The target is the S4 RNA-binding domain of tyrosine--tRNA ligase from Streptococcus pneumoniae: NNIVELLVSSGIVNSKRQAREDVQNGAIYVNGDRIQDLDYVLSDADKLENELTVIRRGKKKYFVLTY

The starting antibody Fv, with its heavy chain (HC) and light chain (LC) each numbered sequentially, is: VH: QVQLVQSGAEVKKPGASVKVSCKASGYGYTSRIFNWMRQAPGQGLEWMGWIRERNGKTTYADKFQGRVTFTLDTSISTAYMELSRLRSDDTAVYYCARKLMYLYKLEGISIWGQGTLVTVSS VL: DVVMTQSPLSLPVTLGQPASISCRSSQSLLYADGTTELHWYLQKPGQSPQLLIYELSNRASGVPDRFSGSGSGTDFTLKISRVEAEDVGVYYCMQTRHKPYTFGQGTKLEIK

Modelled complex:
């Protein structure tokens, strides 16, 4: 349920090792906010208009989580 | 669309404090971080800091550390900026701002309040 | 603090002609993921600043394609391919790579 587990379970990143590296390197953004805390857990505060969360990986890869 | 509406102009004496409100209203996707900027008359823009809605975490520019406090009332979607021990050189228009999402991409800080003039004079 | 230096500070331009504004940072604005945290704003007379370009070269929604941004880790350029009357105002570069976030001193664009 933390950001690392979410990135893998959602298919955004292929492995937990790669997901940890991406977060630590600052390549992961939640709703435009760079997240480098490996224990970060998405909550209702991350749901824009209670409808979606946007995950960015790197410079150009955008993923939308819908609820 | 989302709008940021700020409280009205204020006139203060040196040594006083001021609290500016910034209410988010309307439907739309924006970041959950309120940035605060100011602009002295005839001068450029200055970033004061931000507050993250998720957890209330703040970052203040060093220049304002100890004099500025950002707070939130999430029940009414409102952020506040309080600046204490005012001096005449704190006279400025104060802005709050957030990032806009367009086509699922969060852009830079593009949703700005209308500004609040705070005048500090003896 | 990262110092952002703009040039020129005053830019008179003939309508229809190109314009170019330079911004230089005292430190690299490149982040480890390859993102360059440099943004451009226009403040028209009497208005709040409006975002033109974010992250070096991305045009914000609603911004005409005559505006473009480019640069390296410390040297940046905003170009307007053909200046229109509505482009009058003060242009600011802004960096968000290092805290505190800082702005350039502004470039006032006027029609001559």
């Amino acid at each position: 349920n933390n950001i690392v587990e979410l990135l893998v379970s959602s298919g955004i990143v292929n492995s937990k090792r790669q997901a940890r590296e991406d977060v630590q390197n600052g390549a992961i953004y939640v709703n435009g906010d760079r997240i480098q805390d490996l224990d970060y857990v998405l909550s209702d505060a991350d749901k824009l208009e209670n409808e979606l969360t946007v995950i960015r990986r790197g410079k150009k890869k955008y993923f939308v989580l819908t609820y | 669309q989302v709008q940021l509406v700020q409280s009205g102009a204020e006139v203060k004496k040196p040594g006083a404090s001021v609290k500016v409100s910034c209410k988010a209203s309307g439907y739309g996707y924006t970041s959950r971080i309120f940035n605060w900027m100011r602009q002295a008359p005839g001068q450029g823009l200055e970033w004061m800091g931000w507050i993250r809605e998720r957890n209330g975490k703040t970052t203040y520019a060093d220049k304002f550390q100890g004099r500025v406090t950002f707070t939130l009332d999430t029940s009414i979607s409102t952020a506040y900026m309080e600046l204490s021990r005012l001096r005449s050189d704190d006279t400025a228009v104060y802005y709050c701002a957030r990032k806009l999402m367009y086509l699922y991409k969060l852009e830079g800080i593009s949703i700005w309040g209308q500004g609040t003039l705070v005048t500090v004079s003896s | 603090d990262v110092v952002m230096t703009q040039s020129p500070l005053s830019l008179p331009v003939t309508l229809g002609q190109p314009a170019s504004i330079s911004c230089r940072s005292s430190q690299s604005l490149l982040y480890a993921d390859g993102t360059t945290e440099l943004h451009w704003y226009l403040q028209k007379p009497g208005q709040s600043p409006q975002l033109l370009i974010y992250e070096l070269s991305n045009r914000a929604s609603g911004v005409p394609d005559r505006f473009s941004g480019s640069g390296s880790g410390t040297d940046f350029t905003l170009k307007i391919s053909r200046v229109e009357a509505e482009d009058v105002g003060v242009y600011y570069c802004m960096q968000t790579r290092h805290k505190p976030y800082t702005f350039g001193q502004g470039t006032k664009l006027e029609i001559k």

All structures and binding effects described here come from computation, not from measurement.

Round 1 takes the starting design as the reference, the best design so far, and makes the mutation LC G34W. The glycine forms a backbone hydrogen bond to target Lys59. This mutation is predicted to leave binding as it is. The tryptophan only grazes Lys59 and the hydrogen bond is gone, so the large ring seems to find little to rest on. The reference stays unchanged.

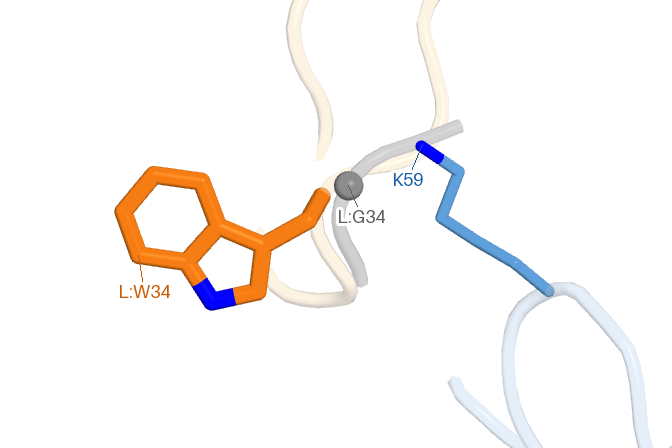
LC G34W beside target Lys59, with the old side chain in gray, the new one in orange and the target in blue. Only one of the repeated predictions is pictured each time, with dashes for its possible hydrogen bonds; the description keeps to bonds found in a majority of the models.

Round 2 tests LC A32L, at an alanine that just brushes target Asn25. For predicted binding, the mutation is neutral. Leucine does pack against Asn25, but a hydrophobic group probably gains little from a polar neighbor, and the alanine stays.

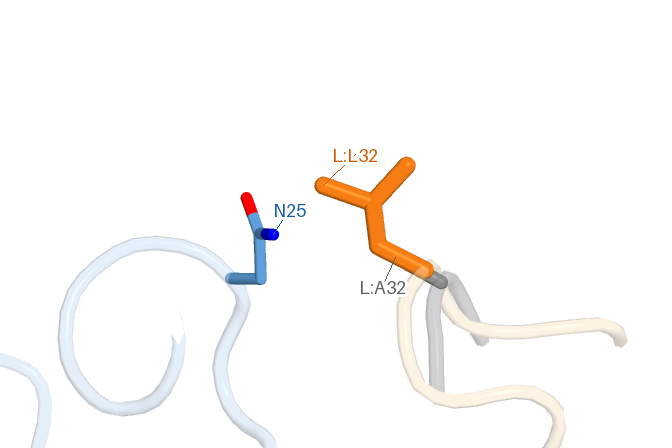
LC A32L beside target Asn25.

Round 3 tries HC R54I. The arginine lies against target Tyr40 and Ala45, hydrogen-bonds to Ser43 and the backbone of Val41, and forms a salt bridge with Asp46. Computed affinity stands level with that of the reference. Isoleucine simply packs against Ala45 and Asp46, which suggests that the arginine's polar bonds earn little once the cost of shedding water is paid. The mutation is not kept.

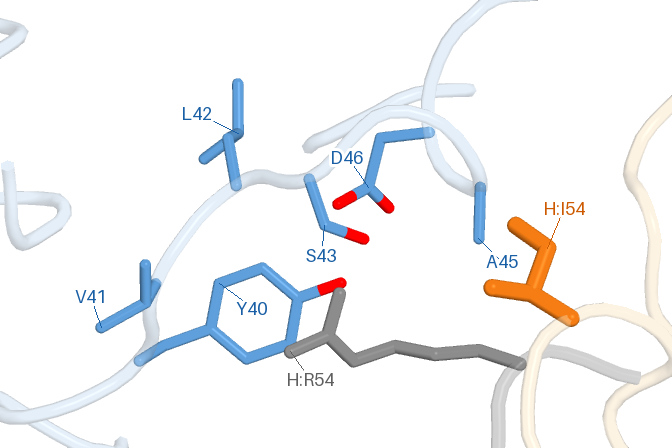
HC R54I with target Tyr40, Val41, Ser43, Ala45 and Asp46.

Round 4 makes HC Y104I in CDR-H3, where the tyrosine rests on target Val64. In this model, the binder appears no better or worse at binding. Isoleucine still meets Val64, although HC Tyr27 loses its packing with target Glu49, and HC Met101 with target Leu48. The Val64 contact apparently does not require a ring. The tyrosine stays.

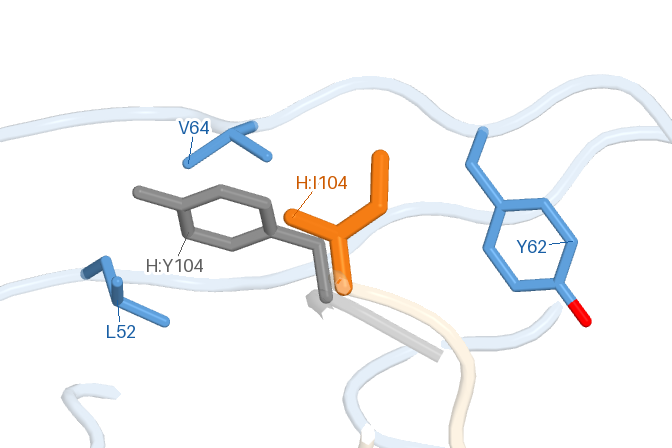
HC Y104I with target Leu52, Tyr62 and Val64.

Round 5 replaces the same tyrosine, still against target Val64, with a smaller residue through HC Y104V. The mutation leaves predicted binding unchanged and is set aside. Valine also reaches Val64, so a modest hydrophobic side chain seems to be enough here.

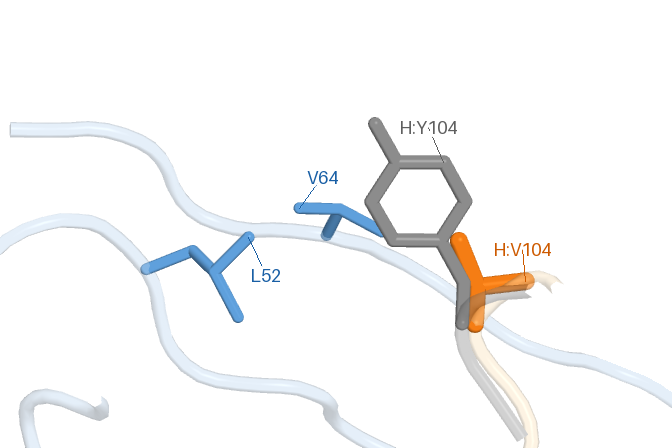
HC Y104V with target Leu52 and Val64.

Round 6 tests HC K105R, at a lysine lying against target Tyr62. For modelled binding, the swap is neutral, and the lysine stays. Arginine makes the same contact, plausibly because both residues offer the aromatic ring a long chain with a positive tip.

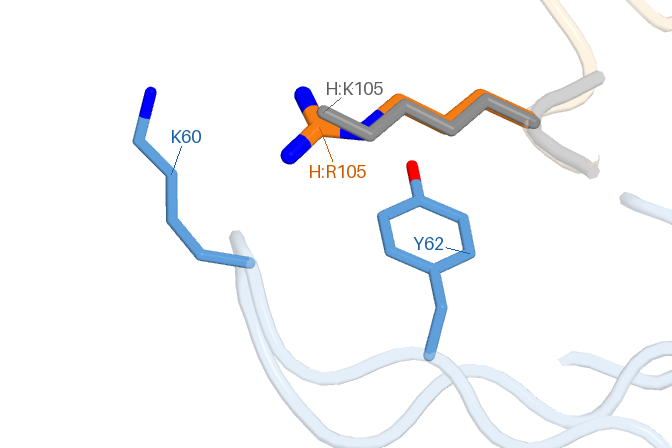
HC K105R with target Lys60 and Tyr62.

Round 7 makes HC R54F, replacing the arginine that touches target Tyr40, Val41, Ser43, Ala45 and Asp46. Predicted affinity is level with that of the reference, which is retained. Phenylalanine settles against Ser43 and Ala45, and this packing may roughly offset the lost polar bonds.

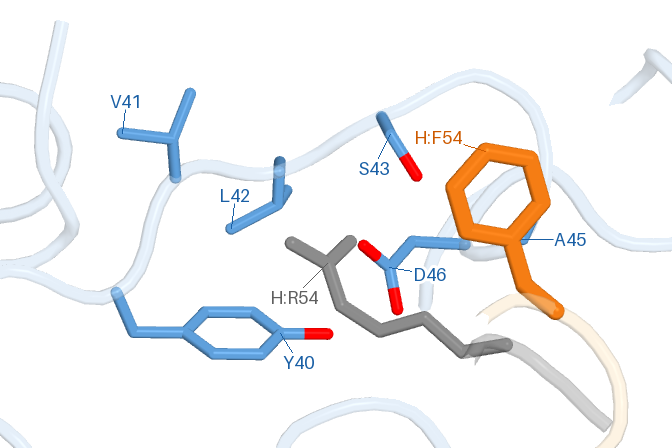
HC R54F with target Tyr40, Val41, Ser43, Ala45 and Asp46.

Round 8 tries HC R54Y on the same arginine, with its hydrogen bonds and its salt bridge to target Asp46. In this model, binding appears neither better nor worse, so the arginine stays. Tyrosine packs only against target Ala45, and HC Met101 loses contact with target Leu48. The site seems largely indifferent to which of these bulky side chains it holds.

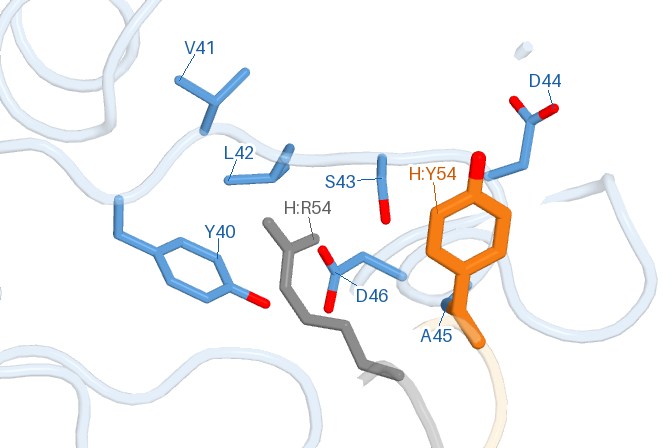
HC R54Y with the target stretch from Tyr40 to Asp46.

Round 9 makes LC T35D, at a threonine in light contact with target Tyr29, Arg56 and Lys59. The mutation is predicted to weaken binding and is dropped. The variant yields no reliable bound structure, so contacts cannot explain the result. One possibility is that aspartate pays to lose its surrounding water without pairing well with the nearby positive charges.

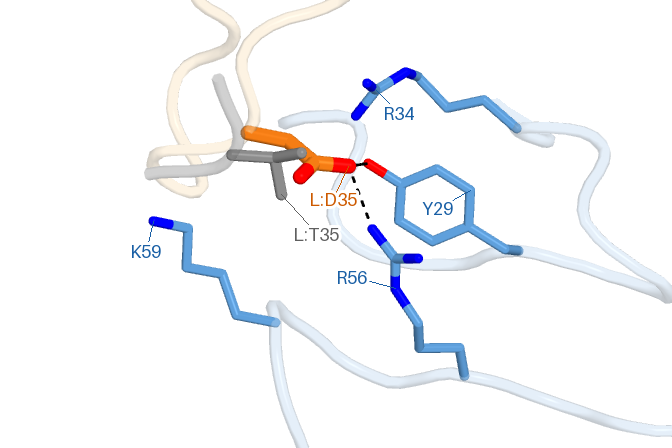
LC T35D with target Tyr29, Arg34, Arg56 and Lys59.

Round 10 removes a hydroxyl group through HC Y27F. The tyrosine packs against target Glu49 and Glu51 and hydrogen-bonds to the latter. For computed binding, the mutation is neutral. Phenylalanine keeps no consistent contact with the target, suggesting that these interactions contribute little in this design. The reference is unchanged.

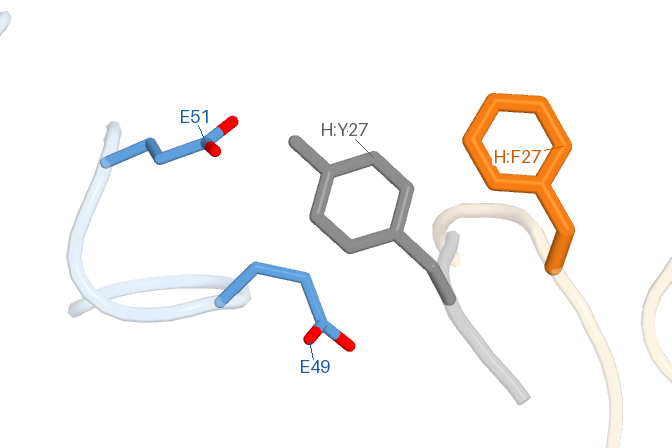
HC Y27F with target Glu49 and Glu51.

Round 11 tests HC G28H, at a glycine that scarcely reaches target Glu49. Expected affinity stands level with that of the reference. The histidine residue makes a backbone hydrogen bond to Glu49, which may merely replace a bond to water. The glycine stays.

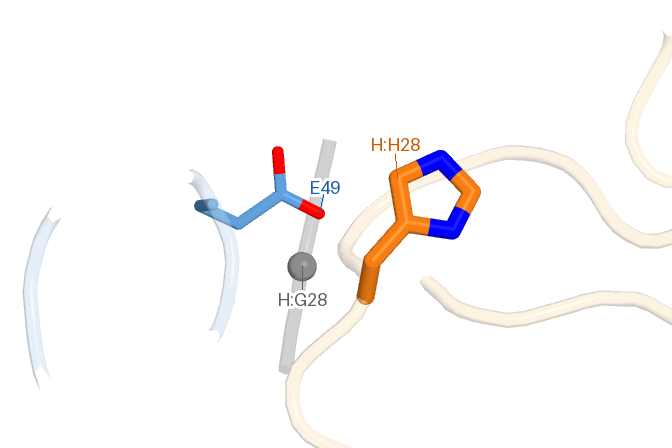
HC G28H beside target Glu49.

Round 12 makes HC L106F in CDR-H3, where the leucine sits against target Asn31 and Gly32. In this model, the mutation appears to leave the binder far better at binding the target. Phenylalanine keeps those contacts and also reaches target Leu48 and Val54, so its ring probably covers a hydrophobic patch that leucine leaves unfilled.

Elsewhere, LC Tyr31 gains packing with target Gln36. HC Tyr27 loses its packing with target Glu49 and its hydrogen bond to Glu51, and HC Arg52 loses its salt bridge to target Asp33. The added packing seems to outweigh these losses, and this variant becomes the reference.

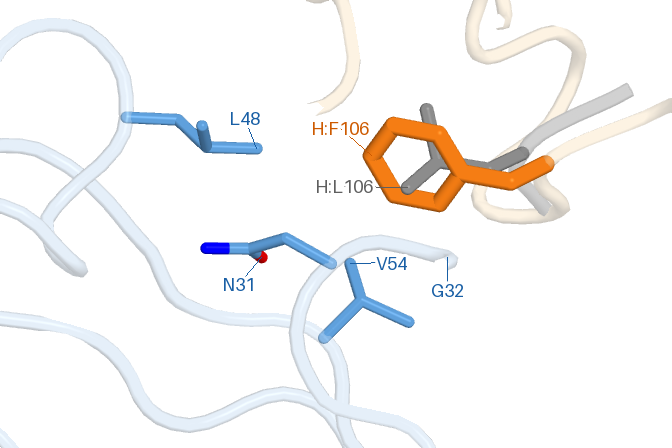
HC L106F with target Asn31, Gly32, Leu48 and Val54.

Round 13 tries LC T35V. In the current reference, the threonine skims target Tyr29, Arg34, Arg56 and Lys59. The mutation is predicted to strengthen binding. Valine packs against Lys59, while LC Tyr31 gives up its packing with target Gln36. Valine has the shape of threonine with a methyl in place of the hydroxyl, which likely suits the hydrocarbon stem of the lysine. A preference for nonpolar contact would also fit the poorer result with aspartate. The mutation is carried forward.

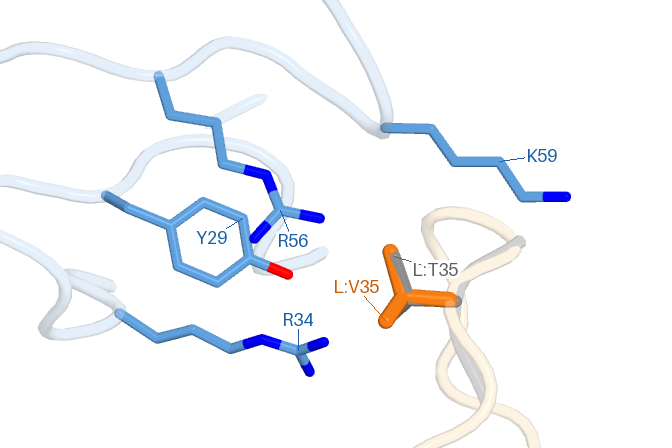
LC T35V with target Tyr29, Arg34, Arg56 and Lys59.

Round 14 tests LC Y31W. The tyrosine now lies against target Arg34 and hydrogen-bonds to Gln36. For predicted binding, the mutation is beneficial. Tryptophan loses that hydrogen bond but packs across target Gly26, Arg34 and Gln36. Its broader ring probably covers this surface more fully and makes a good partner for the flat, charged end of the arginine. The mutation joins the reference.

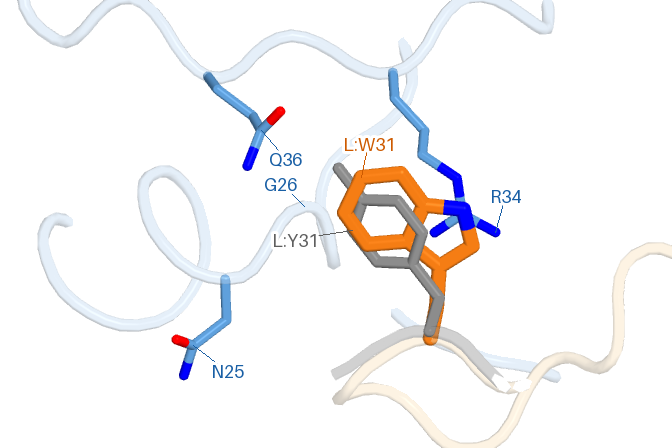
LC Y31W with target Asn25, Gly26, Arg34 and Gln36.

Round 15 makes HC R54S. In this reference, the arginine packs against target Tyr40 and Ala45, hydrogen-bonds to Tyr40 and forms a salt bridge with Asp46. Computed affinity after the mutation stands above that of the reference. Serine keeps a hydrogen bond to Tyr40 and adds a backbone hydrogen bond to target Ser43.

Other contacts shift too. HC Tyr27 regains its packing with target Glu49 and its hydrogen bond to Glu51, and HC Arg32 trades a hydrogen bond to the backbone of target Lys47 for packing with Ala45. The salt bridge from HC Arg52 to target Asp33, present again in the reference, is lost, as is the packing of LC Ala32 with target Asn25. A small polar residue may let the heavy-chain loops settle in a way that isoleucine, phenylalanine and tyrosine do not, although those were tested in the starting design. The mutation is kept.

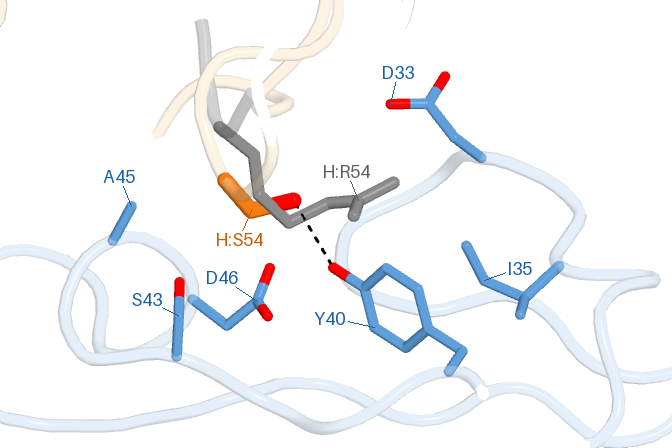
HC R54S with target Asp33, Ile35, Tyr40, Ser43, Ala45 and Asp46.

The best design overall combines HC R54S and L106F with LC Y31W and T35V. Its interface is modelled with confidence, and it is predicted to bind far better than the start. Its sequence is: VH: QVQLVQSGAEVKKPGASVKVSCKASGYGYTSRIFNWMRQAPGQGLEWMGWIRESNGKTTYADKFQGRVTFTLDTSISTAYMELSRLRSDDTAVYYCARKLMYLYKFEGISIWGQGTLVTVSS VL: DVVMTQSPLSLPVTLGQPASISCRSSQSLLWADGVTELHWYLQKPGQSPQLLIYELSNRASGVPDRFSGSGSGTDFTLKISRVEAEDVGVYYCMQTRHKPYTFGQGTKLEIK

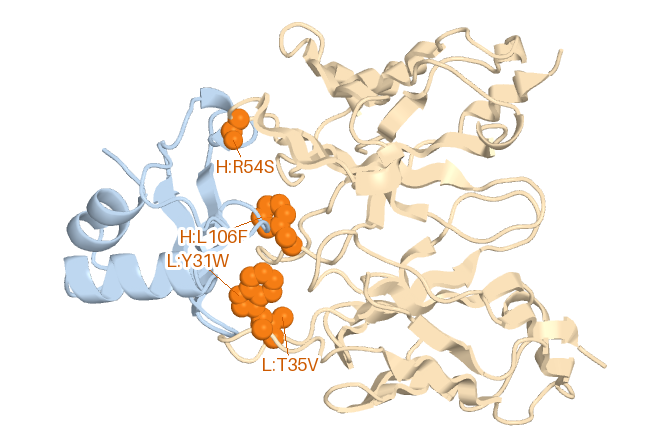
The whole final complex, with the target in pale blue, the binder in pale orange and the side chains that differ from the start as orange spheres.

Against this target, the predictions favor above all an aromatic ring at HC 106 that reaches target Leu48 and Val54. They also favor a broad aromatic at LC 31 over target Gly26 and Arg34, a small nonpolar side chain at LC 35 against target Lys59, and a small hydrogen-bonding residue at HC 54 near target Tyr40 and Ser43.

Around these positions, the modelled interface pairs LC Asp33 and Glu37 with target Arg34, LC Glu55 with target Arg56, and HC Lys99 with target Asp33, while HC Tyr29 rests on target Leu48, Glu49 and Leu52. These binder residues are never varied, so their individual worth is untested. The substitutions tried at HC 27, 28, 104 and 105 and at LC 32 and 34 make little predicted difference. The predictions argue against aspartate at LC 35, despite the positive charges nearby, and show no gain from bulky replacements at HC 54.